# Substitutions in a minibinder against a DUF1858 protein

The target was a DUF1858 domain-containing protein from Bacillota.

Target sequence: MKITKDMIIADVLQMDRGTAPIFINNGMHCLGCPSSMGESIEDACAVHGIDADKLVKELNEYFEKKEV

Starting binder: SHHLTKAERAHQQMLAFVLLELQVVGDLVKLAIKSEDKDARLKAIQWAEKHLAANRKAFKEHVDHVPSKKLIRRVRKQFKKTTAALEKLKARQ

Predicted structure:
Amino acid sequence: MKITKDMIIADVLQMDRGTAPIFINNGMHCLGCPSSMGESIEDACAVHGIDADKLVKELNEYFEKKEV
Amino acid sequence: SHHLTKAERAHQQMLAFVLLELQVVGDLVKLAIKSEDKDARLKAIQWAEKHLAANRKAFKEHVDHVPSKKLIRRVRKQFKKTTAALEKLKARQ
Repeated sequence: MKITKDMIIADVLQMDRGTAPIFINNGMHCLGCPSSMGESIEDACAVHGIDADKLVKELNEYFEKKEV
Repeated sequence: SHHLTKAERAHQQMLAFVLLELQVVGDLVKLAIKSEDKDARLKAIQWAEKHLAANRKAFKEHVDHVPSKKLIRRVRKQFKKTTAALEKLKARQ
């Protein structure tokens, strides 16, 4: 697994913008605001009441499927 | 560039975030165009309009302070692309 919850949201999106629906479906609807891009996954999840471990698991599953 | 002040780097970083945001909005709009769920398409329109407006405001606030003309051109071009995608989604309604 290569995504961790201390990574910056903008960095993950720059790796693959296909991760955007994963953030949204987990409740990170603020993703469209420029001020959110510089936050870590963990910090943004804490602010918005999102389960960061679940989100990171789904992000890593996404990248694992692309590798195959 | 190599000699940007702290303030110039901050403005340039904000426009780089605007570019990324517009690309994300465009991608999600294009996915919504393919959806057979009318309610999902309508919600995507509302979400996209909100975030285009927010990114337009951020662009206006920062653009005059951004040294990189290349970045400004990329952001303007992406506004056109993302707006065109949103108009296609709205036309499907």

All structures and changes in binding described here were computed, not measured.

## Design 1: Q23S

Q23, on the binder's first helix, lay against target R17. Taken alone, the Q23S variant was predicted to bind far less tightly than the starting design, which remained the running best. No reliable binding pose emerged, perhaps because serine was too short to support the long arginine side chain.

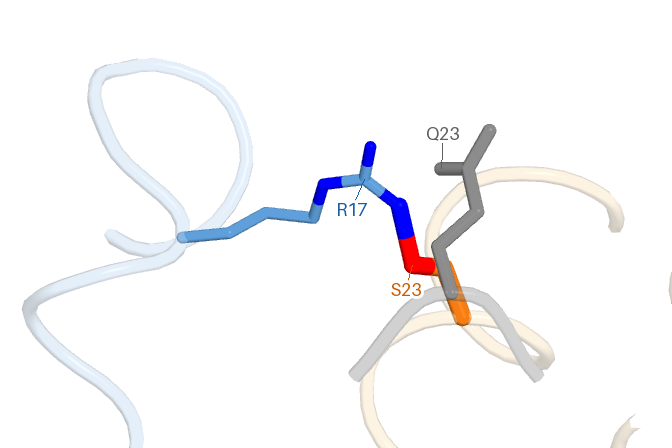
Q23S beside target R17, with the old side chain in gray, the new one in orange and the target in blue. Each close-up shows one of several predicted models, with close polar atoms joined by dashes; the description keeps to bonds found in a majority of the models.

## Design 2: D27G

Binder D27 formed a salt bridge with target R17. The D27G variant bound far worse in the prediction and was dropped. Its placement was uncertain, but glycine cannot pair with a charge and may also have loosened the helix.

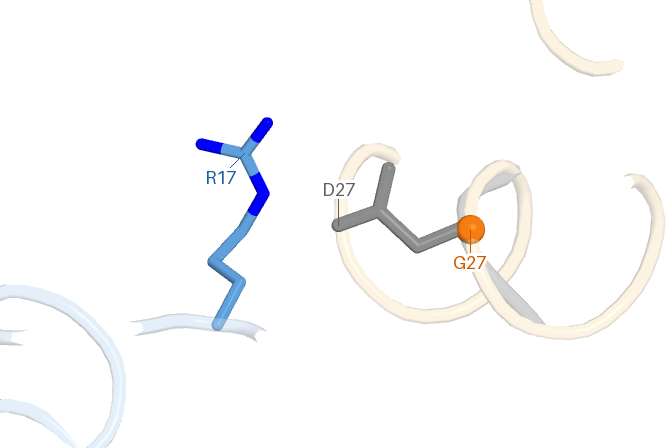
D27G overlaid on the earlier pose, with target R17.

## Design 3: L20Y

Binder L20 sat among target A10, L13, Q14, R17 and M37. The modelled interface after L20Y was far less stable, so leucine stayed. The variant found no convincing pose, suggesting that a rigid ring did not fit this enclosed site.

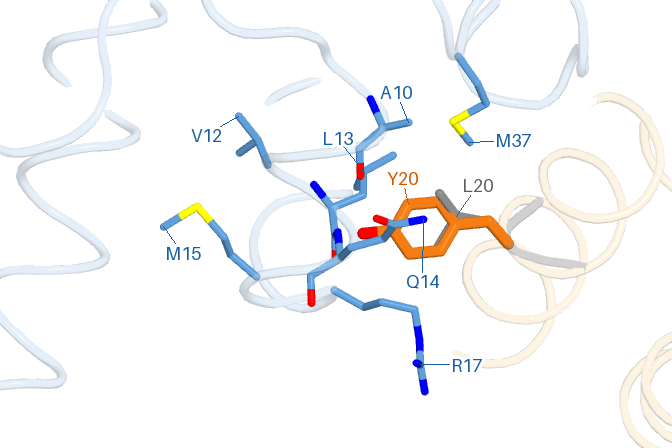
L20Y overlaid on the earlier pose, among target residues including A10, L13, Q14, R17 and M37.

## Design 4: N55H

N55, on the binder's second helix, hydrogen-bonded to the backbone of target G32 and touched P34. When N55H was made, predicted binding fell sharply, and the substitution was discarded. No dependable complex resulted. Histidine can form hydrogen bonds, but its ring may have been too bulky so near the target's backbone.

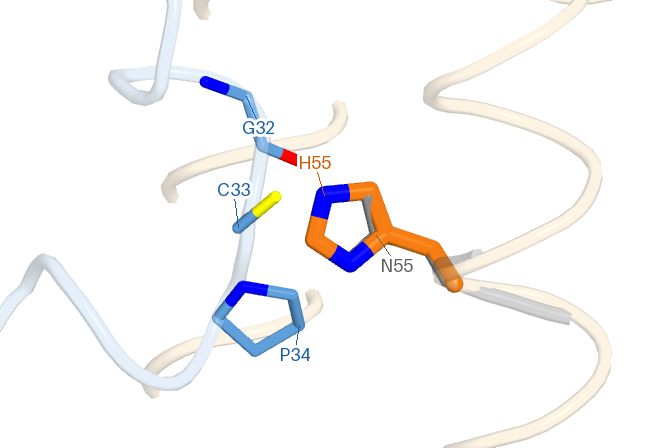
N55H overlaid on the earlier pose, with target G32, C33 and P34.

## Design 5: L31R

Binder L31 only grazed target P21. On its own, the L31R variant was expected to bind about as tightly as the running best, and it was not adopted. Arginine rested against P21, while binder M14 and F17 gained contact with target P34. These additions brought no clear benefit, though the site apparently tolerated a long, charged side chain.

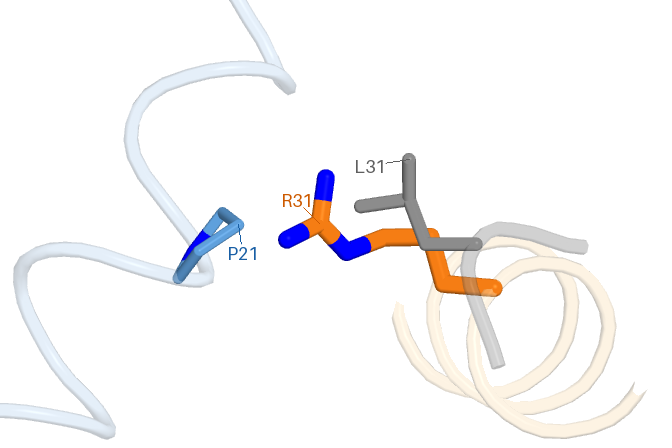
Binder substitution L31R beside target P21.

## Design 6: V18P

Binder V18 leaned on target P34. The V18P variant was computed to bind far worse and was set aside. It could not be placed with confidence. Proline lacks the backbone hydrogen needed for helical bonding, so it probably distorted the first helix.

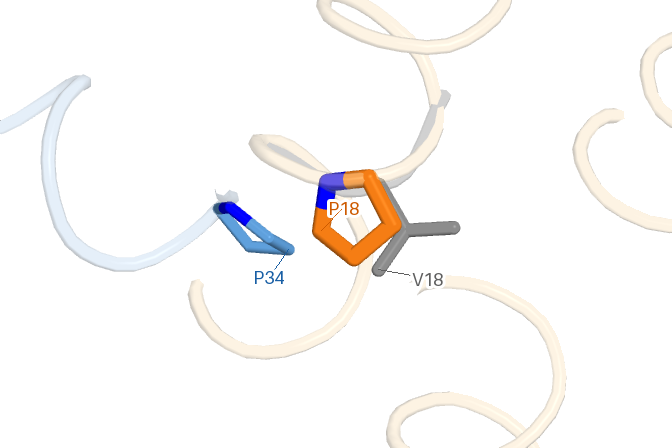
V18P overlaid on the earlier pose, with target P34.

## Design 7: H51S

H51, on the binder's second helix, touched target G32 and C33 and hydrogen-bonded to the G32 backbone. The interface after H51S was predicted to be far more stable, and this design became the running best. Serine lost the C33 contact but kept both interactions with G32. A small hydroxyl side chain may have supplied the hydrogen bond with less crowding.

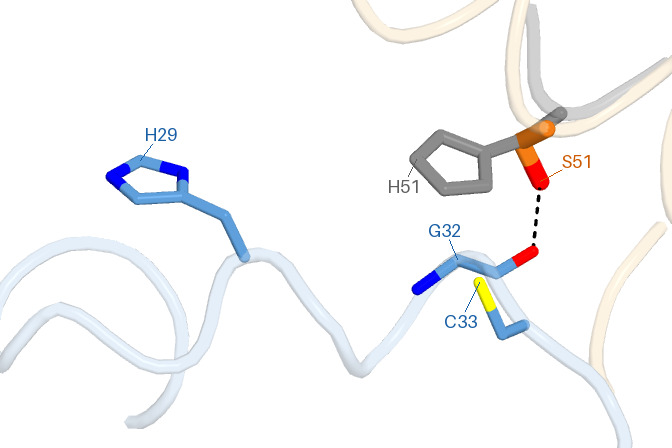
H51S with target H29, G32 and C33.

## Design 8: L20F

Binder L20 occupied the site lined by target A10, L13, Q14, R17 and M37. With L20F added to the H51S design, computed binding dropped steeply, and leucine was retained. No trustworthy pose appeared. Since phenylalanine lacks tyrosine's hydroxyl, their shared ring was the likelier problem.

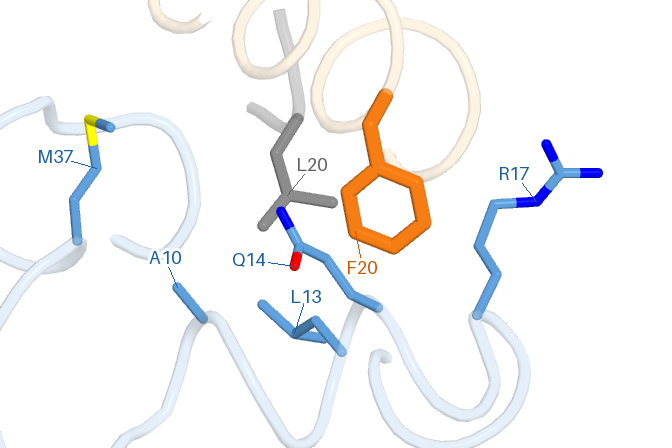
L20F among target A10, L13, Q14, R17 and M37.

## Design 9: W47F

Binder W47 contacted target I24 and G32 and hydrogen-bonded to the H29 backbone. By itself, W47F gave predicted binding about as tight as that of the running best, which stayed unchanged. Phenylalanine preserved the packing without the hydrogen bond, and binder M14 and V18 gained contact with target P34. The bond was perhaps dispensable, or offset by those gains.

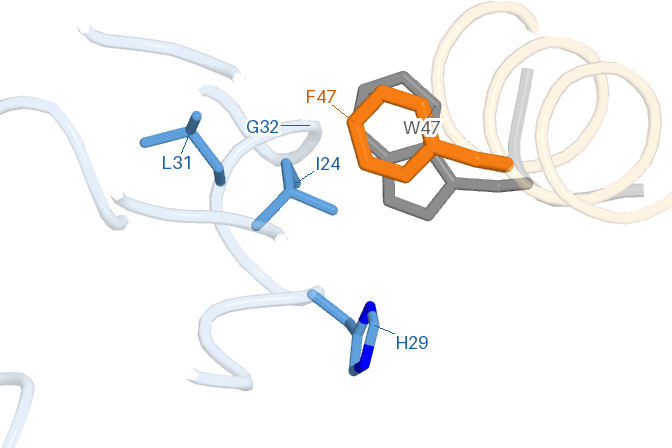
W47F with target I24, H29, L31 and G32.

## Design 10: N55Y

Binder N55 met target P34 and hydrogen-bonded to the G32 backbone. The N55Y variant bound far worse, by prediction, and was rejected. As with histidine, the pose was unresolved, consistent with a site suited to a compact polar group.

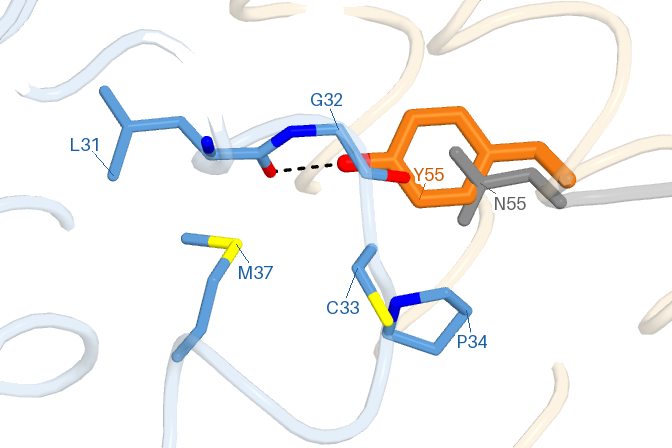
N55Y with target L31, G32, C33, P34 and M37.

## Design 11: F17V

F17, on the binder's first helix, covered target A10, M37 and G38. The computed interface after F17V was much less stable, and the substitution was not kept. No clear pose was found. Valine was probably too small to span this patch, and it also suits helices less well.

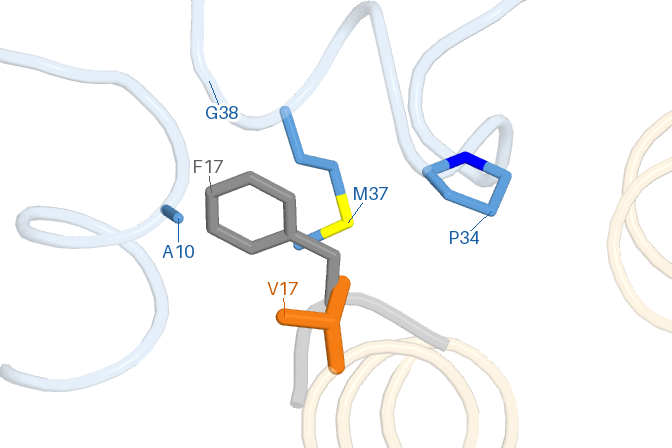
F17V with target A10, P34, M37 and G38.

## Design 12: L20K

Binder L20 touched the nonpolar target residues A10, L13 and M37, along with Q14 and R17. Making L20K sent predicted binding far down, so leucine again stayed. The variant had no reliable placement. Lysine would plausibly have buried a positive charge in greasy surroundings, close to the positive R17.

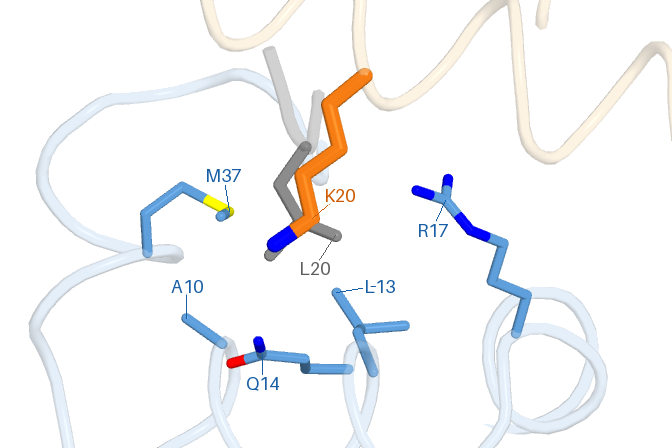
L20K among target A10, L13, Q14, R17 and M37.

## Design 13: F17Y

The ring of binder F17 lay across target A10, M37 and G38. Taken alone, F17Y was predicted to tighten binding, and it joined H51S in the running best. Tyrosine held the same contacts, while binder W47 gained one with target L31. Keeping the ring probably preserved the packing, but the contacts did not reveal what the hydroxyl added.

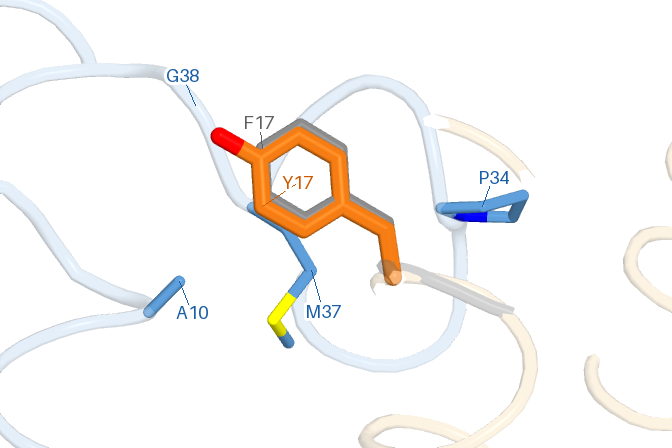
F17Y with target A10, P34, M37 and G38.

## Design 14: Q23D

Binder Q23 rested on target R17. The Q23D variant was modelled as binding far worse and was discarded. Aspartate still touched R17 and even formed a salt bridge with it. However, binder L20 lost target L13 and R17, and binder W47 lost its packing against target H29. The shorter side chain may have secured its charge pair at the expense of the surrounding fit.

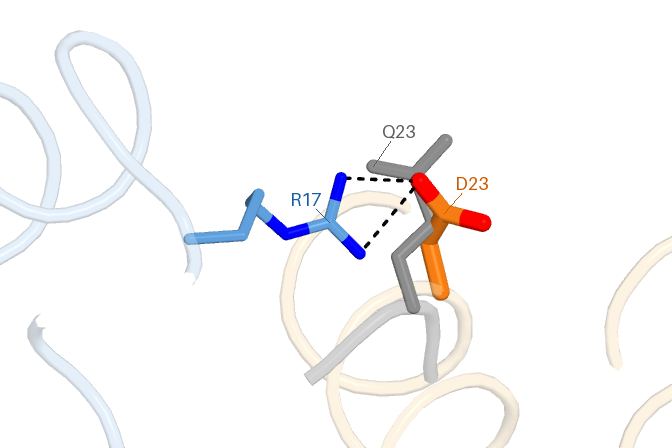
Q23D beside target R17.

## Design 15: L31V

Binder L31 made only glancing contact with target P21. After L31V, the predicted interface was less stable, and leucine was kept. Valine made no consistent target contact, binder L28 lost target A20, and binder W47 lost target L31. A short, beta-branched residue may have lacked the reach or helix preference shared by leucine and arginine.

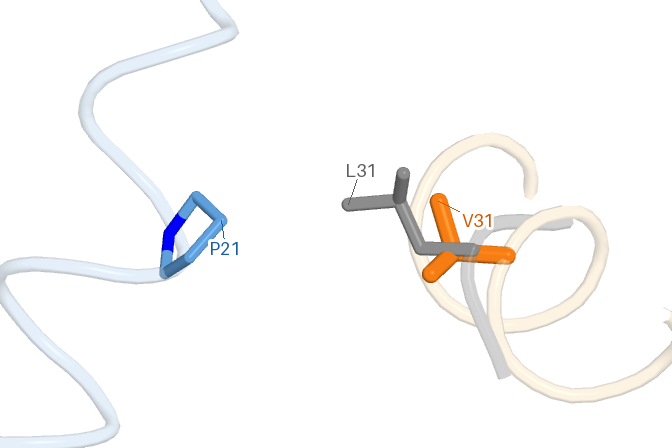
Binder substitution L31V beside target P21.

## Design 16: Q23M

Binder Q23 lay alongside target R17. When Q23M was made, expected binding stayed about level, and the running best did not change. Methionine maintained the R17 contact. Together with the serine and aspartate results, this suggested that length mattered more than polarity here.

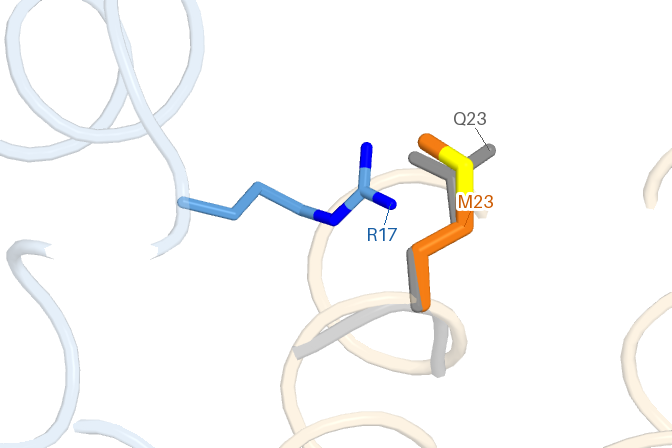
Q23M beside target R17.

## Design 17: L28G

Binder L28 pressed against target A20 and P21. On its own, L28G was predicted to weaken binding greatly, and it was dropped. Glycine had no lasting contact with the target, and binder W47 lost its packing against target H29 and G32. Removing leucine probably left a gap and unsettled the neighbouring interface.

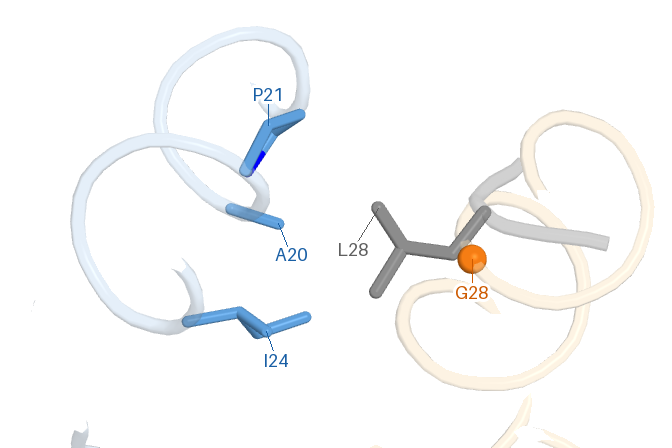
L28G with target A20, P21 and I24.

## Design 18: E21T

E21, on the binder's first helix, touched target G32 and M37. The E21T variant bound better in the prediction and became the running best. Threonine kept those contacts, binder Y17 gained target P34, and binder V24 exchanged target R17 for target L31. Binder W47 lost packing against target H29 and L31. The contact changes were mixed, but removing a charge with no salt-bridge partner may have made this position easier to bury.

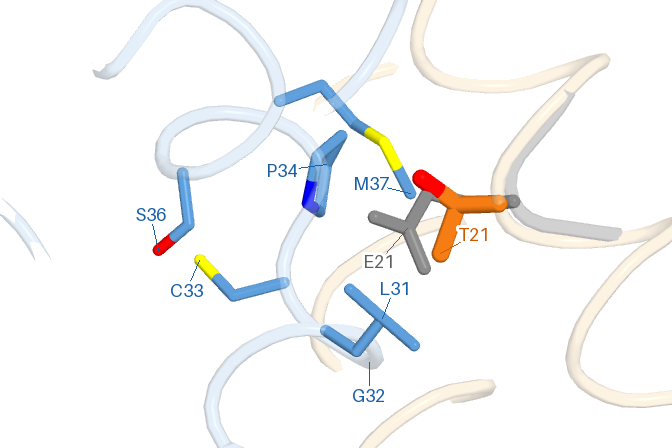
E21T with target L31, G32, C33, P34, S36 and M37.

## The final design

The best design carried H51S, F17Y and E21T. It was predicted to bind far better than the starting design, with a confidently modelled interface.

Final binder: SHHLTKAERAHQQMLAYVLLTLQVVGDLVKLAIKSEDKDARLKAIQWAEKSLAANRKAFKEHVDHVPSKKLIRRVRKQFKKTTAALEKLKARQ

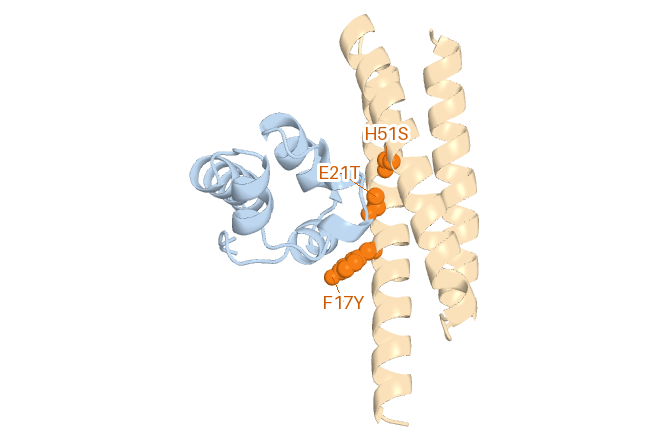
The final complex, with the target in pale blue, the binder in pale orange and the side chains changed by F17Y, E21T and H51S as orange spheres.

## What this target wants from a binder

On the binder's first helix, the predictions favored well-fitted hydrophobic packing: an aromatic ring at 17, preferably tyrosine, over target A10, M37 and G38; leucine at 20 against target L13 and its neighbours; and leucine at 28 against target A20, P21 and I24. Beside target R17, they favored aspartate at binder position 27 and a long, neutral glutamine or methionine at 23.

Around target G32, the predictions favored compact polar binder residues: threonine at 21, with serine at 51 and asparagine at 55 hydrogen-bonding to the target's backbone. Binder position 47 accepted tryptophan or phenylalanine, and 31 accepted leucine or arginine.

The binder changes predicted to cost binding were rings at 20 or 55, lysine at 20, valine at 17 or 31, short side chains at 23, proline at 18 and glycine at 27 or 28.